# Fitting a minibinder to a bacterial dTTP/UTP pyrophosphatase

A surface that mixes nonpolar side chains with charged ones poses a chemical dilemma: a partner gains by covering the hydrocarbon, but pays for each charge it takes out of water and leaves unpaired. This site on a gammaproteobacterial dTTP/UTP pyrophosphatase is such a surface, spread across helix, strands and loops.

Target sequence: MTTLILASASPRRKELLEQIGVHFSSLAVDIDESVRSGELPAVYVERLACEKAQAGFDRSGNPDVLVLGSDTSVVIDDRILGKPSSEDEAVAMLMSLSGKEHQVMTAIAVVGSGIKASQVVTTQVKFNVLDEKTCRQYWATGEPADKAGAYGIQGLGAVFVKSLSGSYTGVVGLPLTETAALLQKHGITIWHR

Starting minibinder, 63 residues: QKKKRYKYEIFRNGEFQPYPASPKIKEEEAIKQAKYARKFYLENGFDLIYVRLYDKKGKLLLE

The predicted pose of the binder on its target:
């Protein structure tokens, strides 16, 4: 019987795994999330997912676990948008997304004894045209402060999203189609009662 | 050195991986990115790896 560990503190990722009936425990991990010179955004996000899964596996000290790691990046013109450090930075991020398409890249990775697999799921997201007043009102809600790209699709920021093509759950933080397939391949039951 | 857009063709584990065109960057930076991606995939257990780089005119710059 394989025990699944989610190497993430993200409430959204916990909720998404629970949504598809997966039994797991959680383990927060801490890694260096710096972008490396010459690193494409898709490579960056996949590396972080792999490193989080590996860190969780190493920390567990148990060869019989499977560890799921994940990372999400908001990307426009090959530029990774992090969490805003201020109101002005959040407004600048949102205005840079205004009326344009951007990518949300979520990587998933599993690590176990003799197991290492990963993939990146990219979703195209198109924003409505925003004005600065709206962006400042959104900042005042507090929602953007801990969100990459200064917005969250699952909450108040949902009104900014005109359309998307790809994985909605990938934009939230864990692409469930791909995650379910990967977990089942490695003996994890989904839709557990 | 003039900044241009580049295209990548990424193939790993027998599967083509779609990737968007680059922003305007120098050619040496695009080559560095393609080489880094190849190294990353090799080091992470992928096989059948191709990371090809093209300029916007379709000229192959790296295999």
């Amino acid at each position: 019987m394989t025990t699944l560990i989610l190497a993430s503190a993200s409430p959204r990722r916990k909720e998404l795994l629970e949504q598809i009936g997966v039994h797991f425990s959680s383990l927060a991990v801490d890694i260096d999330e710096s972008v490396r010179s010459g690193e494409l955004p898709a490579v960056y996000v996949e590396r972080l997912a792999c490193e989080k899964a590996q860190a969780g596996f190493d920390r567990s000290g148990n060869p019989d676990v499977l560890v799921l790691g994940s990372d999400t990046s908001v990307v426009i013109d090959d530029r990774i948008l992090g969490k805003p450090s201020s109101e002005d930075e959040a407004v600048a991020m949102l205005m840079s997304l205004s009326g344009k398409e951007h990518q949300v890249m979520t990587a998933i990775a599993v690590v176990g004894s003799g197991i290492k697999a990963s993939q990146v799921v990219t979703t195209q997201v198109k924003f409505n045209v925003l004005d600065e007043k709206t962006c400042r009102q959104y900042w005042a809600t507090g929602e953007p402060a801990d969100k990459a790209g200064a917005y969250g699709i699952q909450g108040l920021g949902a009104v900014f999203v005109k359309s998307l093509s790809g994985s909605y759950t990938g934009v939230v933080g864990l692409p469930l189609t791909e995650t379910a397939a990967l977990l089942q391949k490695h003996g994890i039951t989904i839709w557990h009662r | 050195q003039k900044k241009k857009r580049y295209k990548y063709e990424i193939f790993r584990n027998g599967e083509f991986q779609p990737y968007p065109a680059s922003p305007k960057i120098k050619e040496e930076e695009a080559i560095k990115q393609a080489k880094y991606a190849r190294k990353f995939y090799l080091e992470n257990g992928f096989d059948l790896i191709y990371v090809r780089l093209y300029d916007k005119k379709g000229k192959l710059l790296l295999e």

All structures and binding effects described here, however plausible, are computed predictions and have not been measured. Each round edits the current lead, the best binder so far, and is judged against it.

## Round 1: Tyr36 to Arg

Tyr36, on the binder's helix, lies against target Gly38, Glu39 and Val43 and hydrogen-bonds to Glu39. In a word, the prediction for Tyr36 to Arg is worse. No reliable bound arrangement emerges. Arginine might seem a natural partner for glutamate, but its charge apparently cannot replace the ring.

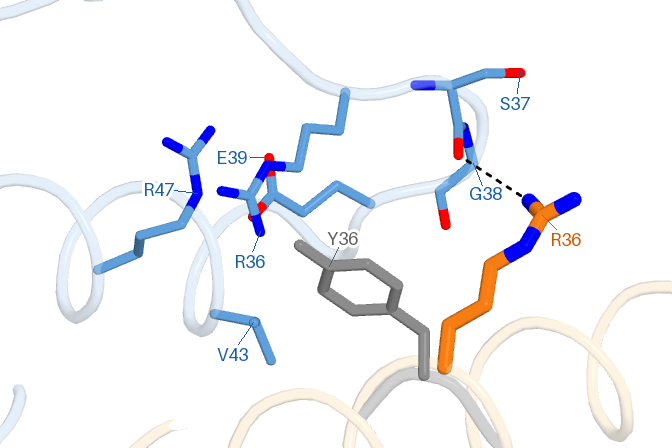
Binder Tyr36 to Arg near target Gly38, Glu39 and Val43, with the old side chain gray, the new one orange and target residues blue. Each close-up shows one of several predicted models, with close polar atoms joined by dashes; only those that persist from model to model count as bonds in the text.

## Round 2: Tyr36 to Asn

The same tyrosine, spanning target Gly38, Glu39 and Val43, becomes a small amide. Introducing Tyr36 to Asn lowers predicted affinity, and the binder's placement is uncertain. Asparagine can form hydrogen bonds but probably lacks the reach and flat surface to cover this patch.

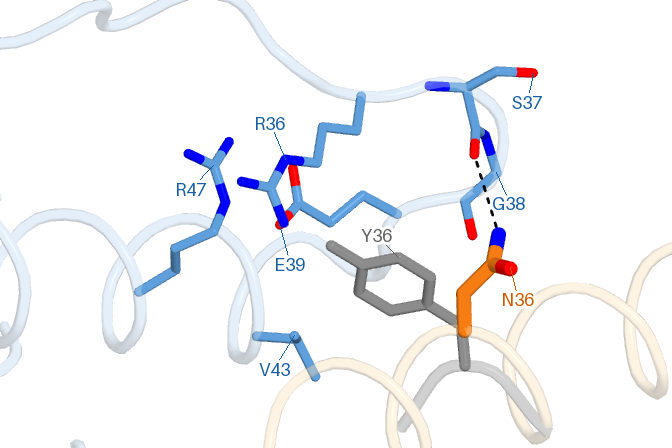
Binder Tyr36 to Asn beside target Gly38, Glu39 and Val43.

## Round 3: Glu29 to Gln and Tyr36 to Ala

On the binder's helix, Glu29 only grazes target Gly38, whereas Tyr36 rests on it. Glu29 to Gln with Tyr36 to Ala weakens modelled binding and leaves no trustworthy geometry. The earlier rounds suggest that losing the ring matters, though these two edits cannot be separated. The starting design remains the current lead.

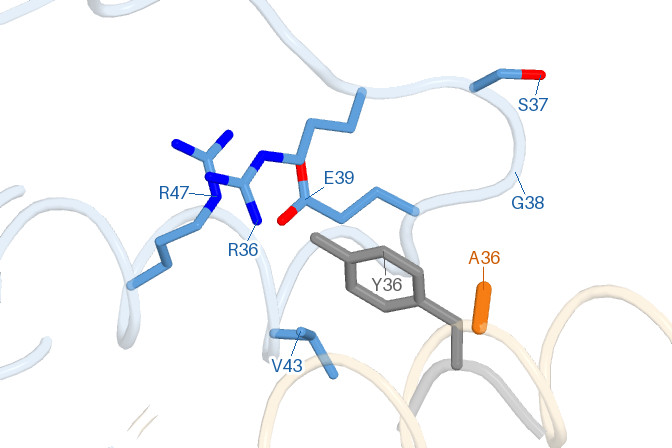
Binder Tyr36 to Ala beside target Gly38, Glu39 and Val43.

## Round 4: Phe40 to Tyr

One turn beyond Tyr36, binder Phe40 meets Val43, Glu46 and Arg47 on the target's helix. Judged against the current lead, Phe40 to Tyr confers improved predicted binding and is carried forward.

The new ring keeps target Val43 and Arg47 but leaves Glu46. Binder Tyr41 now contacts Val43 and hydrogen-bonds to Glu46, while binder Gln17 reaches target Ala42. The hydroxyl may suit the charged surroundings and let neighboring side chains settle.

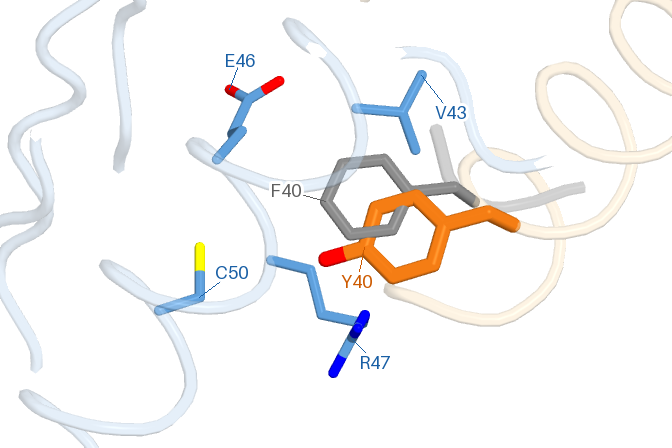
Binder Phe40 to Tyr among target Val43, Glu46, Arg47 and Cys50.

## Round 5: Lys32 to His

Lys32, on the binder's helix, lies along target loop residues Ser37 and Gly38 and hydrogen-bonds to Ser37. Lys32 to His is worth a look because it leaves predicted binding about the same. Histidine only brushes these residues, suggesting that the lysine's contacts contribute little. The current lead keeps Lys32.

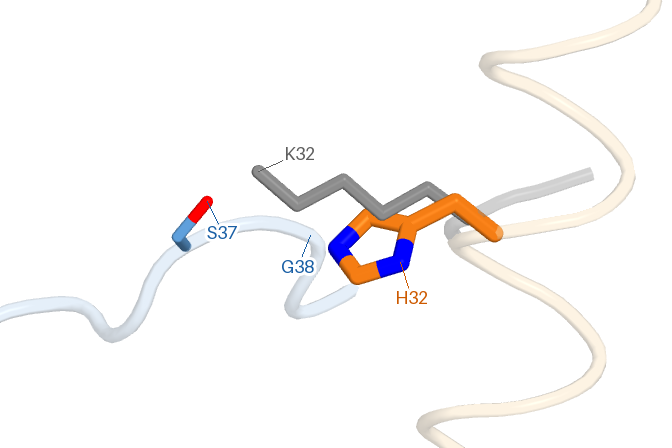
Binder Lys32 to His beside target Ser37 and Gly38.

## Round 6: Glu15 to Leu and Pro18 to Val

Neither Glu15 nor Pro18, both on the binder's second strand, touches the target consistently. The one-word prediction for Glu15 to Leu with Pro18 to Val is better, and both are kept.

Leu15 rests against target Gln119, while Val18 makes no lasting contact. Binder Gln17 trades target Ala42 for a hydrogen bond to the Val120 backbone, and binder Ser22 replaces Pro23 against target Asp78. Leucine's packing could be responsible, as could a more regular strand without proline.

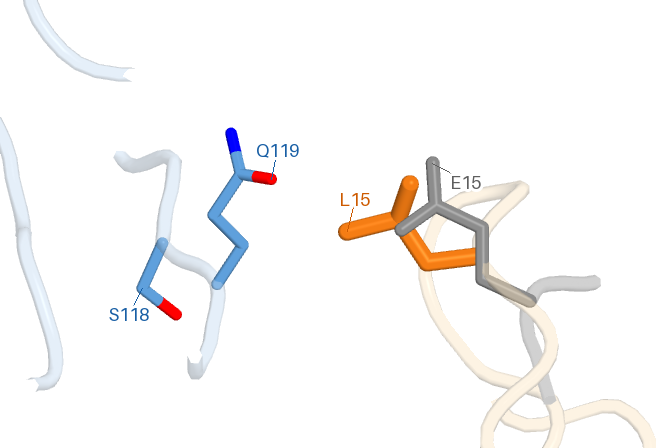
Binder Glu15 to Leu beside target Ser118 and Gln119.

## Round 7: Tyr19 to Met

On the same strand, binder Tyr19 covers target Ala42. Introducing Tyr19 to Met reduces computed affinity. Methionine touches target Leu40, Pro41 and Ala42, but binder Gln17 loses its bond to target Val120, and binder Tyr36 leaves target Val43. The wider local contact seems to cost a better fit elsewhere.

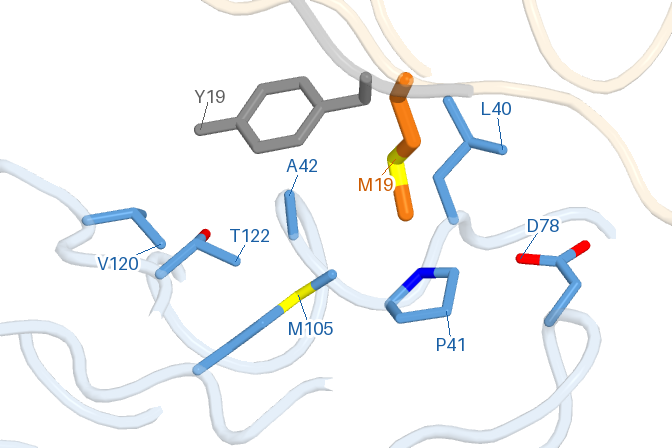
Binder Tyr19 to Met near target Leu40, Pro41 and Ala42.

## Round 8: Pro23 to Asn and Tyr40 to Val

Binder loop residue Pro23 skims target Asp77, and binder Tyr40 leans on target Val43 and Arg47. Pro23 to Asn with Tyr40 to Val greatly weakens predicted binding, and no dependable complex results. Valine may be too short to replace the ring, or the loop may loosen without proline; the pair does not distinguish these possibilities.

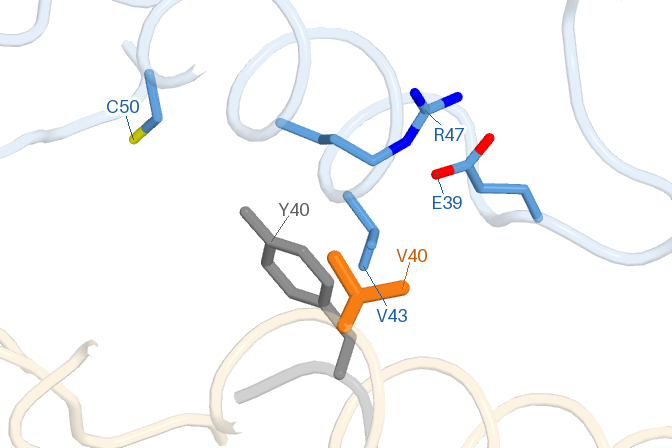
Binder Tyr40 to Val near target Glu39, Val43, Arg47 and Cys50.

## Round 9: Phe46 to Lys

Binder Phe46 sits in a loop against target Glu46. Compared with the current lead, Phe46 to Lys confers diminished modelled binding.

Lysine hydrogen-bonds to target Ser118 instead of pairing with the glutamate. Binder Arg5 gains a salt bridge to target Asp77, but binder Tyr36 and Tyr41 lose their hydrogen bonds to target Glu39 and Glu46. Removing the ring plausibly shifts the whole interface.

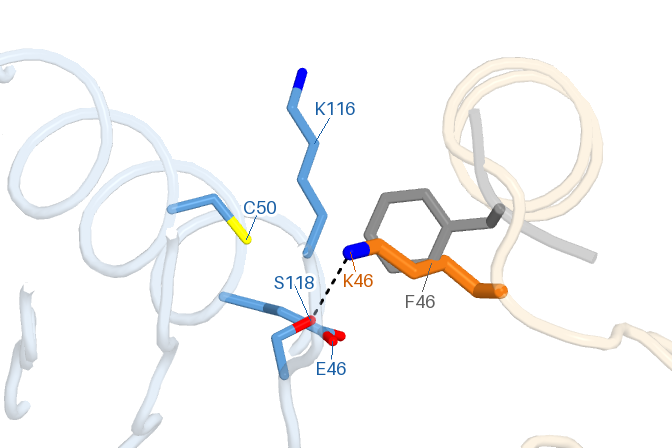
Binder Phe46 to Lys among target Glu46, Cys50, Lys116 and Ser118.

## Round 10: Ile25 to Met

Ile25, in the loop before the binder's helix, has no persistent target contact. Ile25 to Met deserves attention because it greatly improves predicted binding, and it joins the current lead.

Methionine reaches target Asp78. Binder Ser22 exchanges packing against Asp78 for a backbone hydrogen bond, and binder Lys24 forms a salt bridge with target Asp77. The longer, unbranched side chain probably lets this loop settle against the acidic pair.

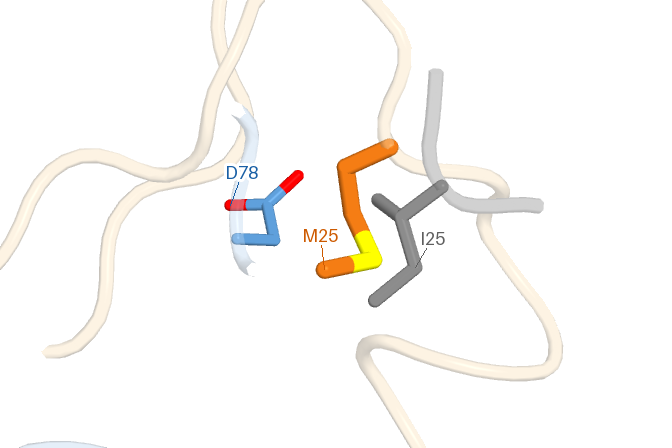
Binder Ile25 to Met beside target Asp78.

## Round 11: Tyr8 to Phe and Pro20 to Tyr

Tyr8, on the binder's first strand, contacts target Leu40; Pro20, on its second, has no regular target partner. In a word, Tyr8 to Phe with Pro20 to Tyr is predicted to be worse. Phe8 retains Leu40 and Tyr20 finds no partner, but the salt bridge from binder Lys24 to target Asp77 disappears. That indirect loss may explain the result, and either edit could cause it.

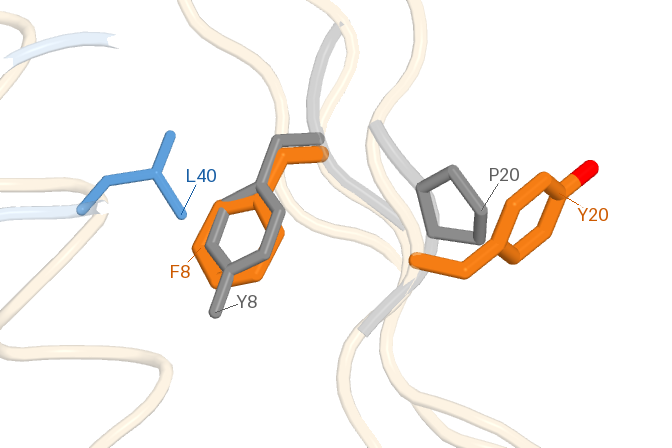
Binder Tyr8 to Phe and Pro20 to Tyr, with target Leu40.

## Round 12: Arg12 to Tyr and Glu29 to Gly

Arg12, on the binder's first strand, forms a salt bridge with target Glu46, while binder Glu29 just brushes target Gly38. Introducing Arg12 to Tyr with Glu29 to Gly sharply lowers expected affinity.

Tyr12 contacts and hydrogen-bonds to Glu46 but offers no countercharge. Binder Gln17 and Ser22 also lose their hydrogen bonds to target Val120 and Asp78. The missing ion pair, a helix loosened by glycine, or both may be responsible.

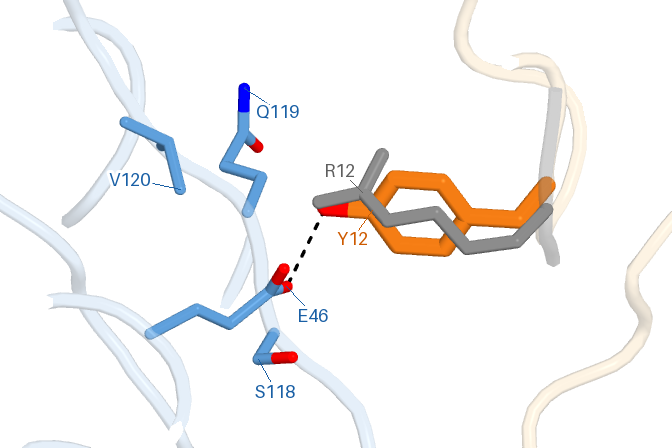
Binder Arg12 to Tyr near target Glu46, Ser118, Gln119 and Val120.

## Round 13: Tyr40 to Gln

Binder Tyr40, lying across target Val43 and Arg47, now changes alone. Tyr40 to Gln severely weakens computed binding and leaves the bound orientation unresolved. Since phenylalanine and tyrosine both support a defined complex, polarity probably helps here only when carried on a ring.

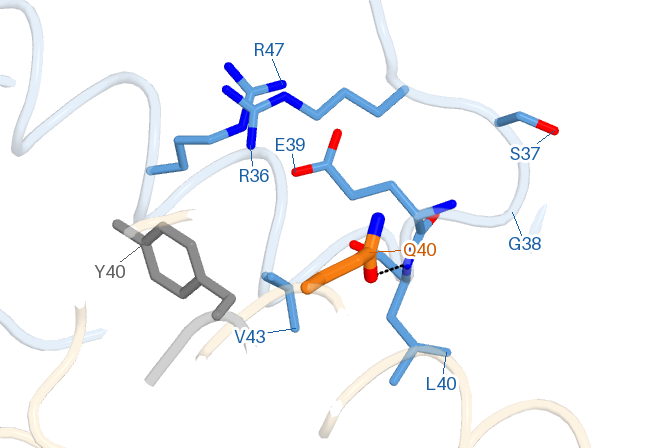
Binder Tyr40 to Gln near target Glu39, Val43 and Arg47.

## Round 14: Phe46 to Ile

Binder Phe46, against target Glu46, becomes a branched hydrocarbon. Relative to the current lead, Phe46 to Ile confers much poorer predicted binding. Isoleucine scarcely reaches target Glu46 and Ser118. Farther away, binder Lys24 loses its salt bridge and Met25 leaves target Asp78. Taken with the lysine result, this suggests that the ring's size and shape matter beyond hydrophobicity.

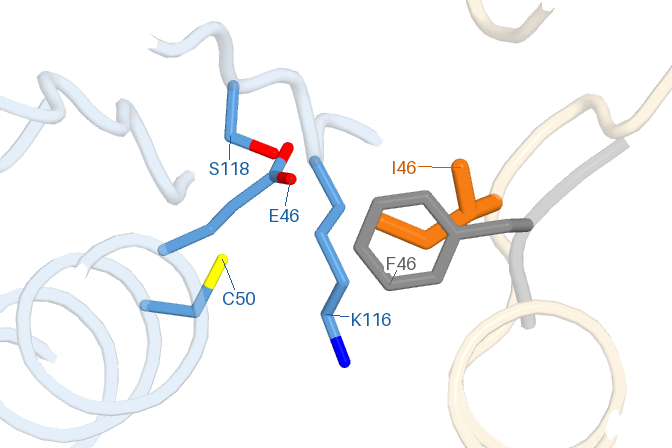
Binder Phe46 to Ile among target Glu46, Cys50, Lys116 and Ser118.

## Round 15: Ala37 to Glu

Ala37, on the binder's helix, lightly touches target Val43. Ala37 to Glu merits a look because it strongly impairs modelled binding. No convincing placement is found. Glutamate likely crowds a tight space and forces a charge against nonpolar surface.

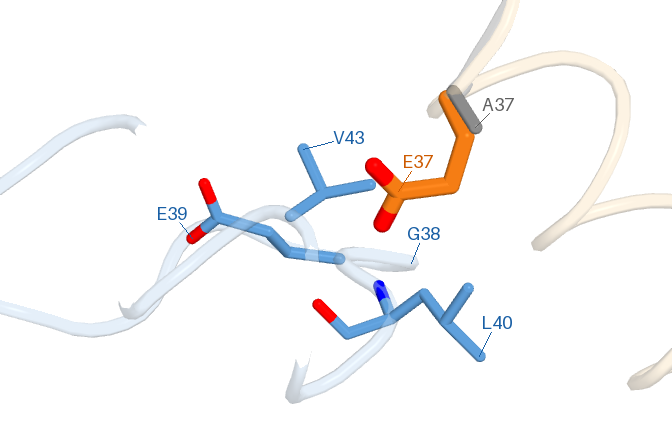
Binder Ala37 to Glu, overlaid on the earlier design's pose, near target Gly38, Glu39, Leu40 and Val43.

## Round 16: Lys24 to Arg and Ala37 to Glu

Binder Lys24 lies against target Asp77 and pairs with its charge, while binder Ala37 borders target Val43. Summed up briefly, the prediction for Lys24 to Arg with Ala37 to Glu is far worse. The geometry is again uncertain. Glu37 alone causes a large setback, so arginine evidently fails to rescue it, and its own effect remains unknown.

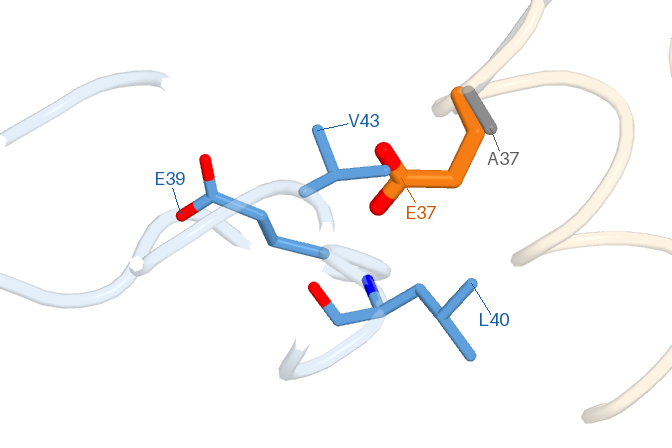
Binder Ala37 to Glu, overlaid on the earlier design's pose, near target Glu39, Leu40 and Val43.

## The final design

The best design is the lead from round 10, carrying Glu15 to Leu, Pro18 to Val, Ile25 to Met and Phe40 to Tyr. It is predicted to bind far better than the start, with a confidently modelled interface.

Final sequence: QKKKRYKYEIFRNGLFQVYPASPKMKEEEAIKQAKYARKYYLENGFDLIYVRLYDKKGKLLLE

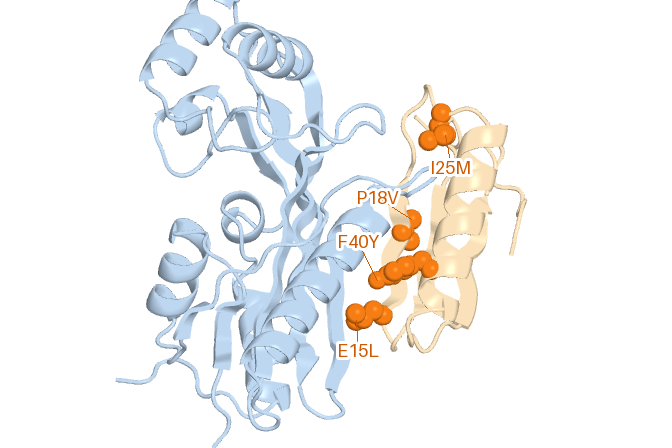
The final complex, with the target pale blue, the binder pale orange and side chains that differ from the start as orange spheres.

## What this target asks of a binder

The predictions favor aromatic rings along the target's Gly38 to Arg47 stretch: tyrosines at binder positions 19, 36 and 40, and phenylalanine at 46. Small Ala37 fits beside target Val43, while binder Arg12 and Tyr41 give target Glu46 a countercharge and a hydrogen bond.

At target Asp77 and Asp78, they favor binder Met25, accompanied by hydrogen-bonding Ser22 and positive Lys24. Near the target's strand, binder Leu15 and Val18 are favored as a pair, with Gln17 bonding to the target backbone. Binder position 32 tolerates histidine.

The predictions argue against replacing those rings with nonaromatic side chains, putting glutamate at binder position 37, or accepting a new local contact that costs established hydrogen bonds elsewhere.